The binder covered a mixed surface on a bacterial DUF985 domain-containing protein: strands and loops near the N-terminus, plus a stretch near the C-terminus, where exposed aromatic and aliphatic side chains lay among charged ones.

Target: MQNSSYFIEKLRLAPHPEGGYYREVYRSKEKISGTCLPERFSGERNFSTAIYFLLRRNDFSAIHKINQDELWHFYAGLPVVIHIFLPEQEYRKIILGNNKDNTEFIAVVPAGAWFGAHPYIEDYSGDSPDFSLVGCTVAPGFDFKDFELAQKDKLLSLFPESGHIIKKLTG

Starting binder: QDEENELSDEQLIQQAEWLLEQIKKAKKDIKSSDDSKEDQKFYRRLRRMFYRSLEGLPAEDKDELLAAFREVDQ

Folding the sequences together gives this model.
Amino acid sequence: MQNSSYFIEKLRLAPHPEGGYYREVYRSKEKISGTCLPERFSGERNFSTAIYFLLRRNDFSAIHKINQDELWHFYAGLPVVIHIFLPEQEYRKIILGNNKDNTEFIAVVPAGAWFGAHPYIEDYSGDSPDFSLVGCTVAPGFDFKDFELAQKDKLLSLFPESGHIIKKLTG
Amino acid sequence: QDEENELSDEQLIQQAEWLLEQIKKAKKDIKSSDDSKEDQKFYRRLRRMFYRSLEGLPAEDKDELLAAFREVDQ
Repeated sequence: MQNSSYFIEKLRLAPHPEGGYYREVYRSKEKISGTCLPERFSGERNFSTAIYFLLRRNDFSAIHKINQDELWHFYAGLPVVIHIFLPEQEYRKIILGNNKDNTEFIAVVPAGAWFGAHPYIEDYSGDSPDFSLVGCTVAPGFDFKDFELAQKDKLLSLFPESGHIIKKLTG
Repeated sequence: QDEENELSDEQLIQQAEWLLEQIKKAKKDIKSSDDSKEDQKFYRRLRRMFYRSLEGLPAEDKDELLAAFREVDQ
């Protein structure tokens, strides 16, 4: 099996500010007018965007929030644990993978949820992949106006029962 | 191929510019709050993310963004 360096080079991935490596592979040229979008969007947006996203064994995607629903698609490597913090203190965990051992091929992170992710590492076998490779699709298309990075102390006050995970993913 | 490279650079530039705005906000919060260790850690985290975001950019774009960062970080 190819390793993380192979995919980072082959797919021309760049470091992602939230963690890991990514490249946008699709951005629709057509746009939806801001007056036709829910109020949480300021101005127009592309119809959709999609990225490759790679996490190395010890990488994580820091907890963040976006105004779009985000679909995660499993492609290769280690399963990915997605931690989702919903309004009214609701917590959800999804393991994205190849549909074995309670993993899902596709996960949906709802708009407005705080979420973070990391590879699922269960053993120390030398045969295990050193990466997780997924696709992430958002609609309407991604825009940094919609993105917010979580701050540890603020998120801990909102989700007091999830302190361990929040501390792990807010680095 | 050239269009793909240009889109990637534009996205990376927007990413770095967004991080500069976050750094500016975080610095303002430190000045106006009780200056907690968590605020300072968040500020340092944003600085590390900014430097990371410059990887893969052409030297000219990197130099311009670093100049802008020095103005914000003072």

All structures and binding effects described here were computed, and none was measured at the bench. The binder met the target with two helices, the first running along target Y22 and F144, the second along L149. Substitutions always refer to the binder, and each trial was compared with the working design, the best one up to that point.

Trial 1 was Q15E+D39W+F42M. Q15 had hydrogen-bonded to target Y22 and lain against P17 and F144, D39 had grazed target Q151, and F42 had covered L149 and Q151. The modelled interface deteriorated sharply. No reliable placement emerged, so the responsible substitution could not be identified.

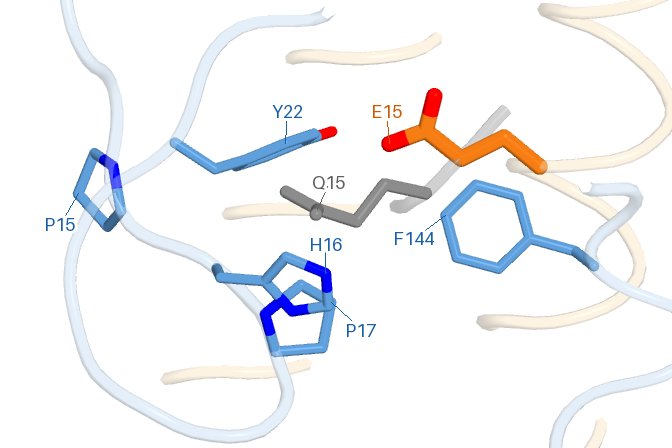
Q15E near target P17, Y22 and F144, with the old side chain gray, the new one orange and target residues blue. The close-ups each come from a single predicted structure, whose polar contacts are dashed; the description keeps to bonds found in a majority of the models.

In trial 2, E4Y+F42Y replaced a salt bridge partner of target R23 and the ring resting on target L149 and Q151. The variant underperformed badly in silico. Its docking was uncertain, though losing the charge pair may have contributed.

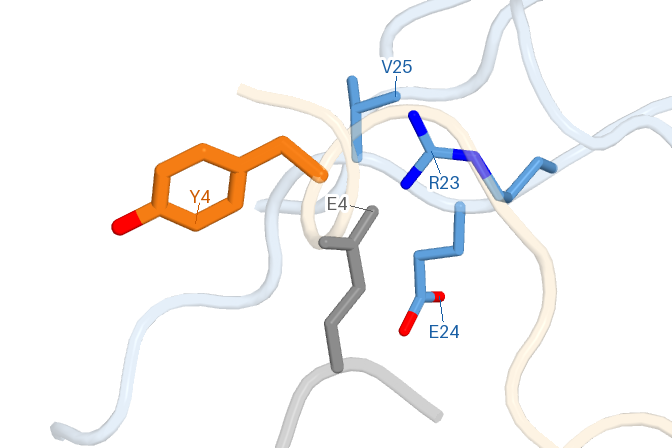
E4Y beside target R23, E24 and V25, overlaid on the earlier pose.

Trial 3 combined Q15R+W18Y+R45L. Besides Q15's bond to target Y22, this involved W18, which sat on target F144 and F147, and R45, which bonded to the backbone of target A150 and T170. The modelled interface was far poorer, with no dependable pose. Leucine cannot make arginine's side-chain hydrogen bonds, one possible cause among several.

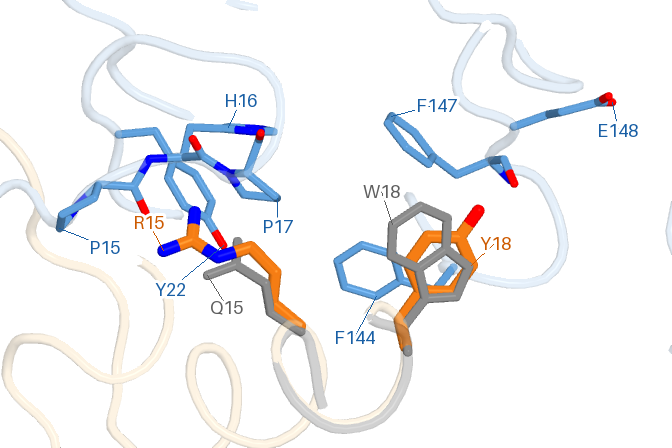
Q15R+W18Y near target Y22, F144 and F147, overlaid on the earlier pose.

Trial 4 tested S8F, at a first-helix position with no consistent target contact. It outperformed the start in silico and became the working design. The ring settled against target A14, Y22, R23 and E24, while binder N5 gained a hydrogen bond to target R23. Phenylalanine probably buried a patch that serine was too short to reach.

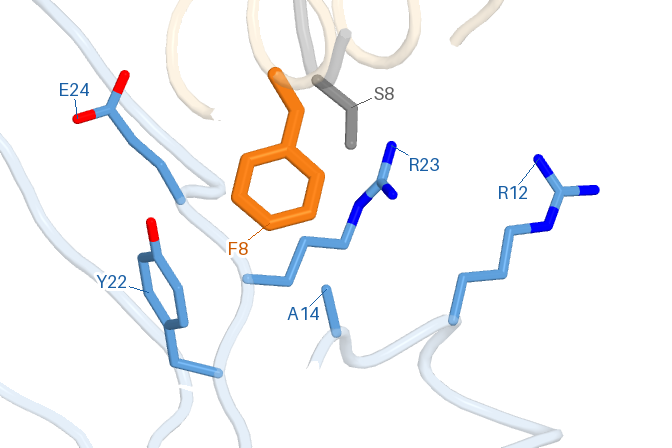
S8F among target A14, Y22, R23 and E24.

Trial 5 made Q14Y+S53G, where the old residues had only brushed target F144 and P17, respectively. The modelled interface improved, and both were kept. Y14 lay against target D143 and F144 and hydrogen-bonded to D143, whereas G53 remained marginal. Tyrosine seemed the likelier contributor, but neither was tested alone.

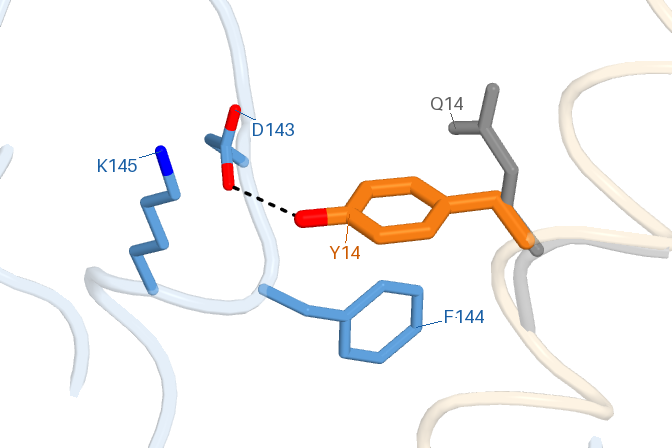
Q14Y next to target D143, F144 and K145.

Trial 6 was L12I+W18V+F42Y. L12 had rested on target Y22, W18 on F144 and F147, and F42 on L149 and Q151. This set outperformed the working design in silico and replaced it. I12 only skimmed target Y22, V18 met F144 and K145, and Y42 kept its packing while adding a hydrogen bond to the L149 backbone.

Elsewhere, binder Q22 bonded to the target F147 backbone, L46 reached target L149, and L19 moved from target P17 to F144, which Y14 left. Removing the bulky tryptophan may have let the helices reseat, although the credit could not be divided. F42Y had also appeared in trial 2, so that setback probably reflected E4Y or the different background.

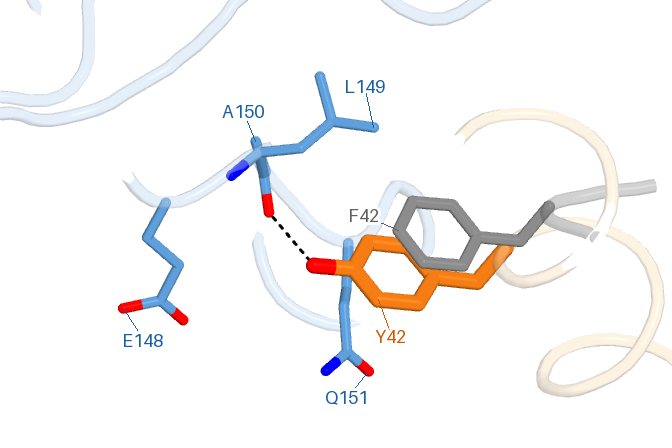
F42Y alongside target L149, A150 and Q151.

Trial 7, N5D, altered a residue hydrogen-bonded to target R12 and R23. The modelled interface held level, and N5 stayed. Aspartate formed salt bridges with both arginines, perhaps gaining little because exposed charges are already well solvated.

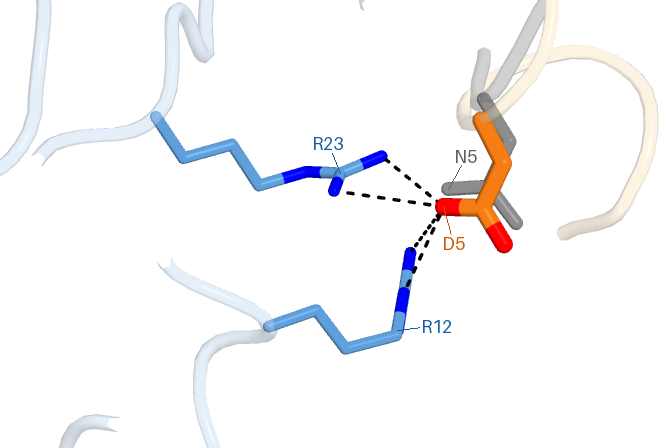
N5D with target R12 and R23.

Trial 8 brought Q15I+Q22R+K41E. Q15 had bonded to target Y22 and touched F144, Q22 had bonded to the target F147 backbone, and K41 had no regular partner. The variant underperformed by a wide margin in silico. The binder shifted: I15 met target P17 and F147, R22 reached the backbone of L149, A150 and G171, and bonds to target R12, R23 and R27 vanished. The new contacts apparently could not repay those losses.

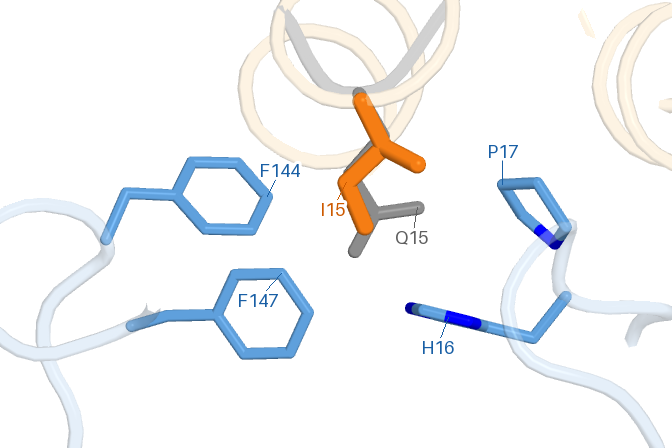
Q15I near target P17, F144 and F147, with the old binder overlaid on the new pose.

Trial 9 used Q22R+K41E+P58K, again changing the partner of the target F147 backbone, plus two residues without lasting contacts. In silico it was a draw, and nothing was adopted. R22 bonded to the backbone of target K145 and F147, E41 paired with target K152, and K58 stayed free. Two packing contacts were lost elsewhere, possibly offsetting the gains.

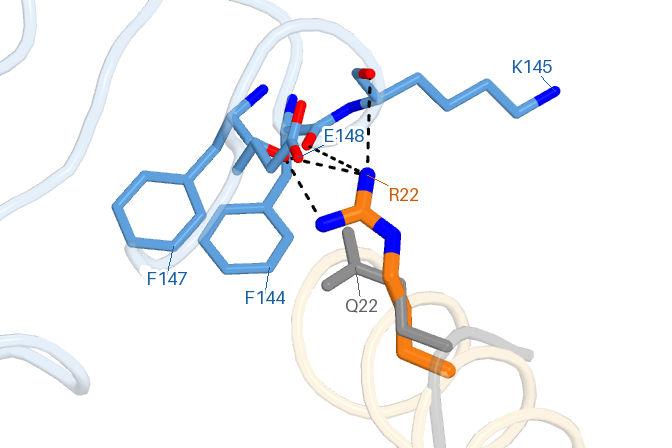
Q22R beside target K145 and F147.

Trial 10 was N5D+Y42R+G53S. N5 had bound target R12 and R23, Y42 had covered L149 and Q151, and G53 had grazed P15 and P17. The modelled interface deteriorated. R42 retained the bond to the target L149 backbone but lost the packing, and binder Q22, L46 and R48 lost contacts too. With N5D neutral alone, the missing ring was the leading suspect, though G53S was not excluded.

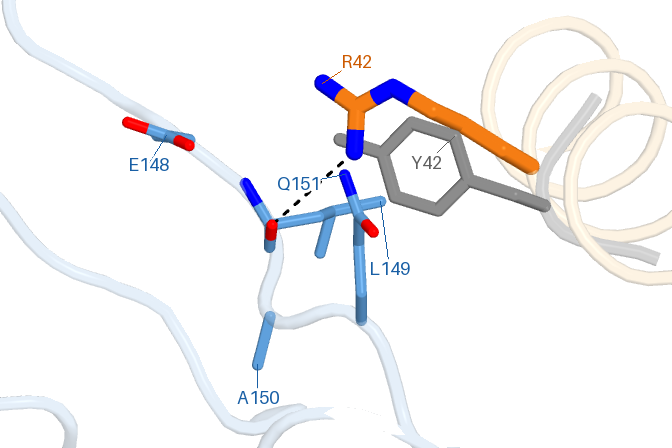
Y42R by target L149 and Q151.

In trial 11, Q22M+E38A+L46F changed the partner of the target F147 backbone, an acid close to the like-charged target D153, and a leucine on target L149. It underperformed in silico. The binder took a different pose, with M22 on target P17, F144 and F147, A38 on T170, and F46 on P17 and L149. Extra hydrophobic contact and relief of repulsion apparently did not compensate for the rearrangement.

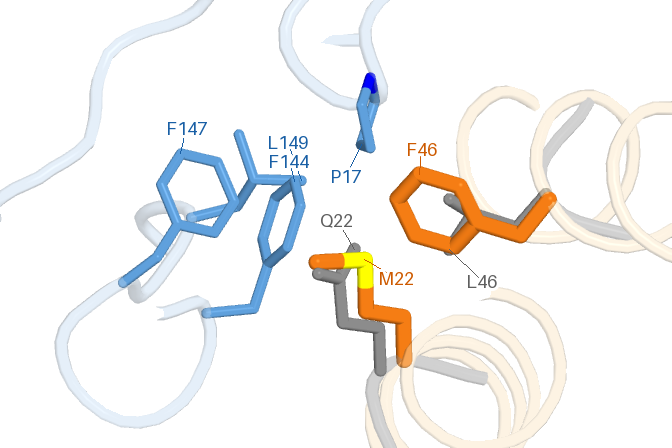
Q22M+L46F around target P17, F144, F147 and L149, with the old binder overlaid on the new pose.

Trial 12 isolated Q15I, replacing the glutamine that engaged target Y22 and F144. The modelled interface was essentially unchanged, so Q15 remained. Isoleucine kept the F144 contact, and the hydrogen bond seemed dispensable here. Taken with trial 9, this suggested that trial 8 suffered from a combination of individually tolerated substitutions.

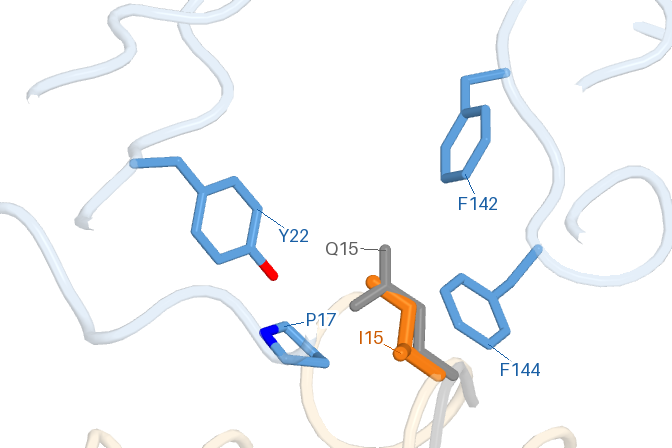
Q15I near target Y22 and F144.

Trial 13 tried Q1S, at the terminal residue leaning on target R12. It tied in silico and was not kept. Serine hardly reached R12, implying that this contact mattered little.

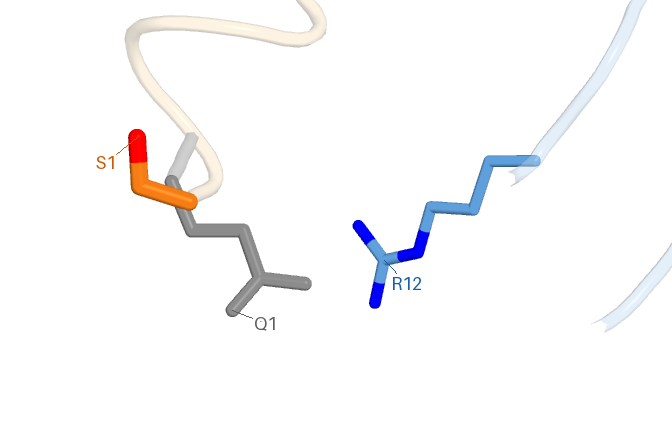
Q1S next to target R12.

Trial 14 was Q1N+E4D+Y42W. Q1 had touched target R12, E4 had by then formed a salt bridge with it, and Y42 had bonded to the target L149 backbone. The modelled interface deteriorated. N1 and D4 made only glancing contacts, while W42 still covered target L149 and Q151 but lacked the hydrogen bond. Losing either polar link could explain the decline.

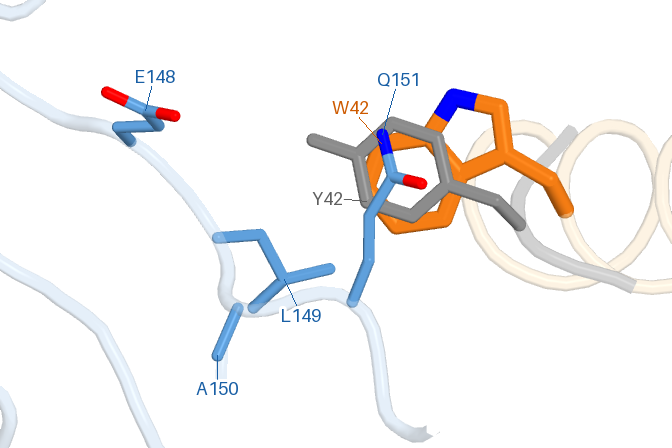
Y42W against target L149 and Q151.

Trial 15 introduced Q1K+Q11E+M49R. Q1 had lain on target R12, Q11 had bonded to R27, and M49 had nestled among P17, F147 and L149. The variant underperformed heavily in silico. K1 and E11 lost those partners, and R49 traded hydrophobic packing for bonds to the backbone of target P17, E18 and G171. A charge in that greasy site was plausibly costly, but it was not tested separately.

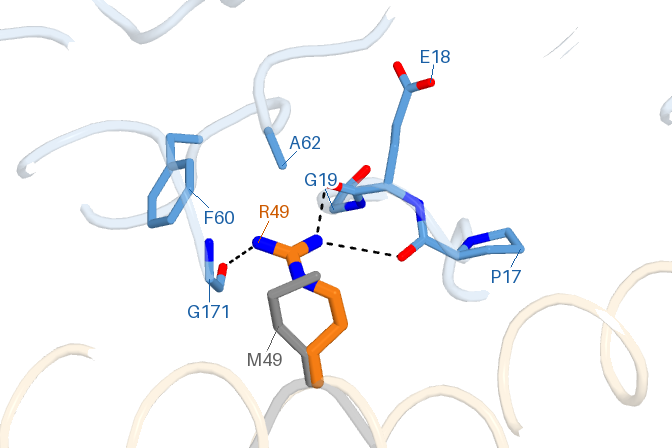
M49R near target P17, E18 and G171, with the old binder overlaid on the new pose.

The best design overall came from trial 6 and carried S8F+L12I+Q14Y+W18V+F42Y+S53G. It far outperformed the start in silico, with a confidently predicted interface.

Final binder: QDEENELFDEQIIYQAEVLLEQIKKAKKDIKSSDDSKEDQKYYRRLRRMFYRGLEGLPAEDKDELLAAFREVDQ

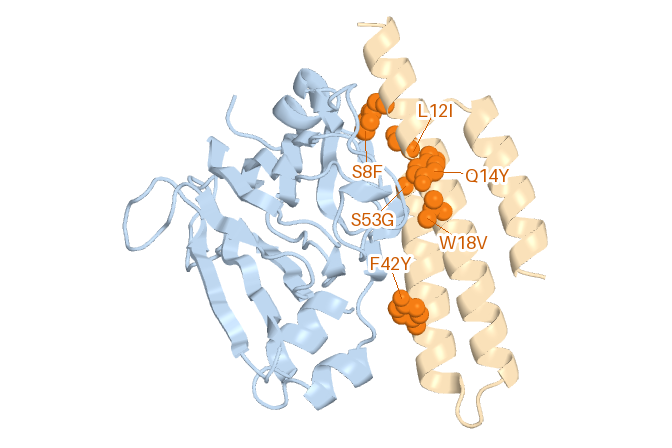
The final complex, with the target pale blue, the binder pale orange and changed side chains as orange spheres.

For this target, the predictions favored phenylalanine at binder position 8, over target A14 and Y22, the only gain traced to a single substitution. With less certain individual credit, they favored tyrosine at 14 beside target D143, a compact hydrophobe at 18 on target F144, and tyrosine at 42, offering both packing and a backbone hydrogen bond at target L149. Binder L46 and M49 supplied hydrophobic contact nearby, Q22, R45, R48 and R52 bonded to target backbone, and E4, N5 and Q11 engaged the target's arginines.

Positions 1, 5 and 15 each tolerated a single substitution, and added salt bridges brought no predicted gain. The predictions disfavored combinations that put arginine at 42 or 49, removed the salt bridge at 4, or moved the binder out of its pose.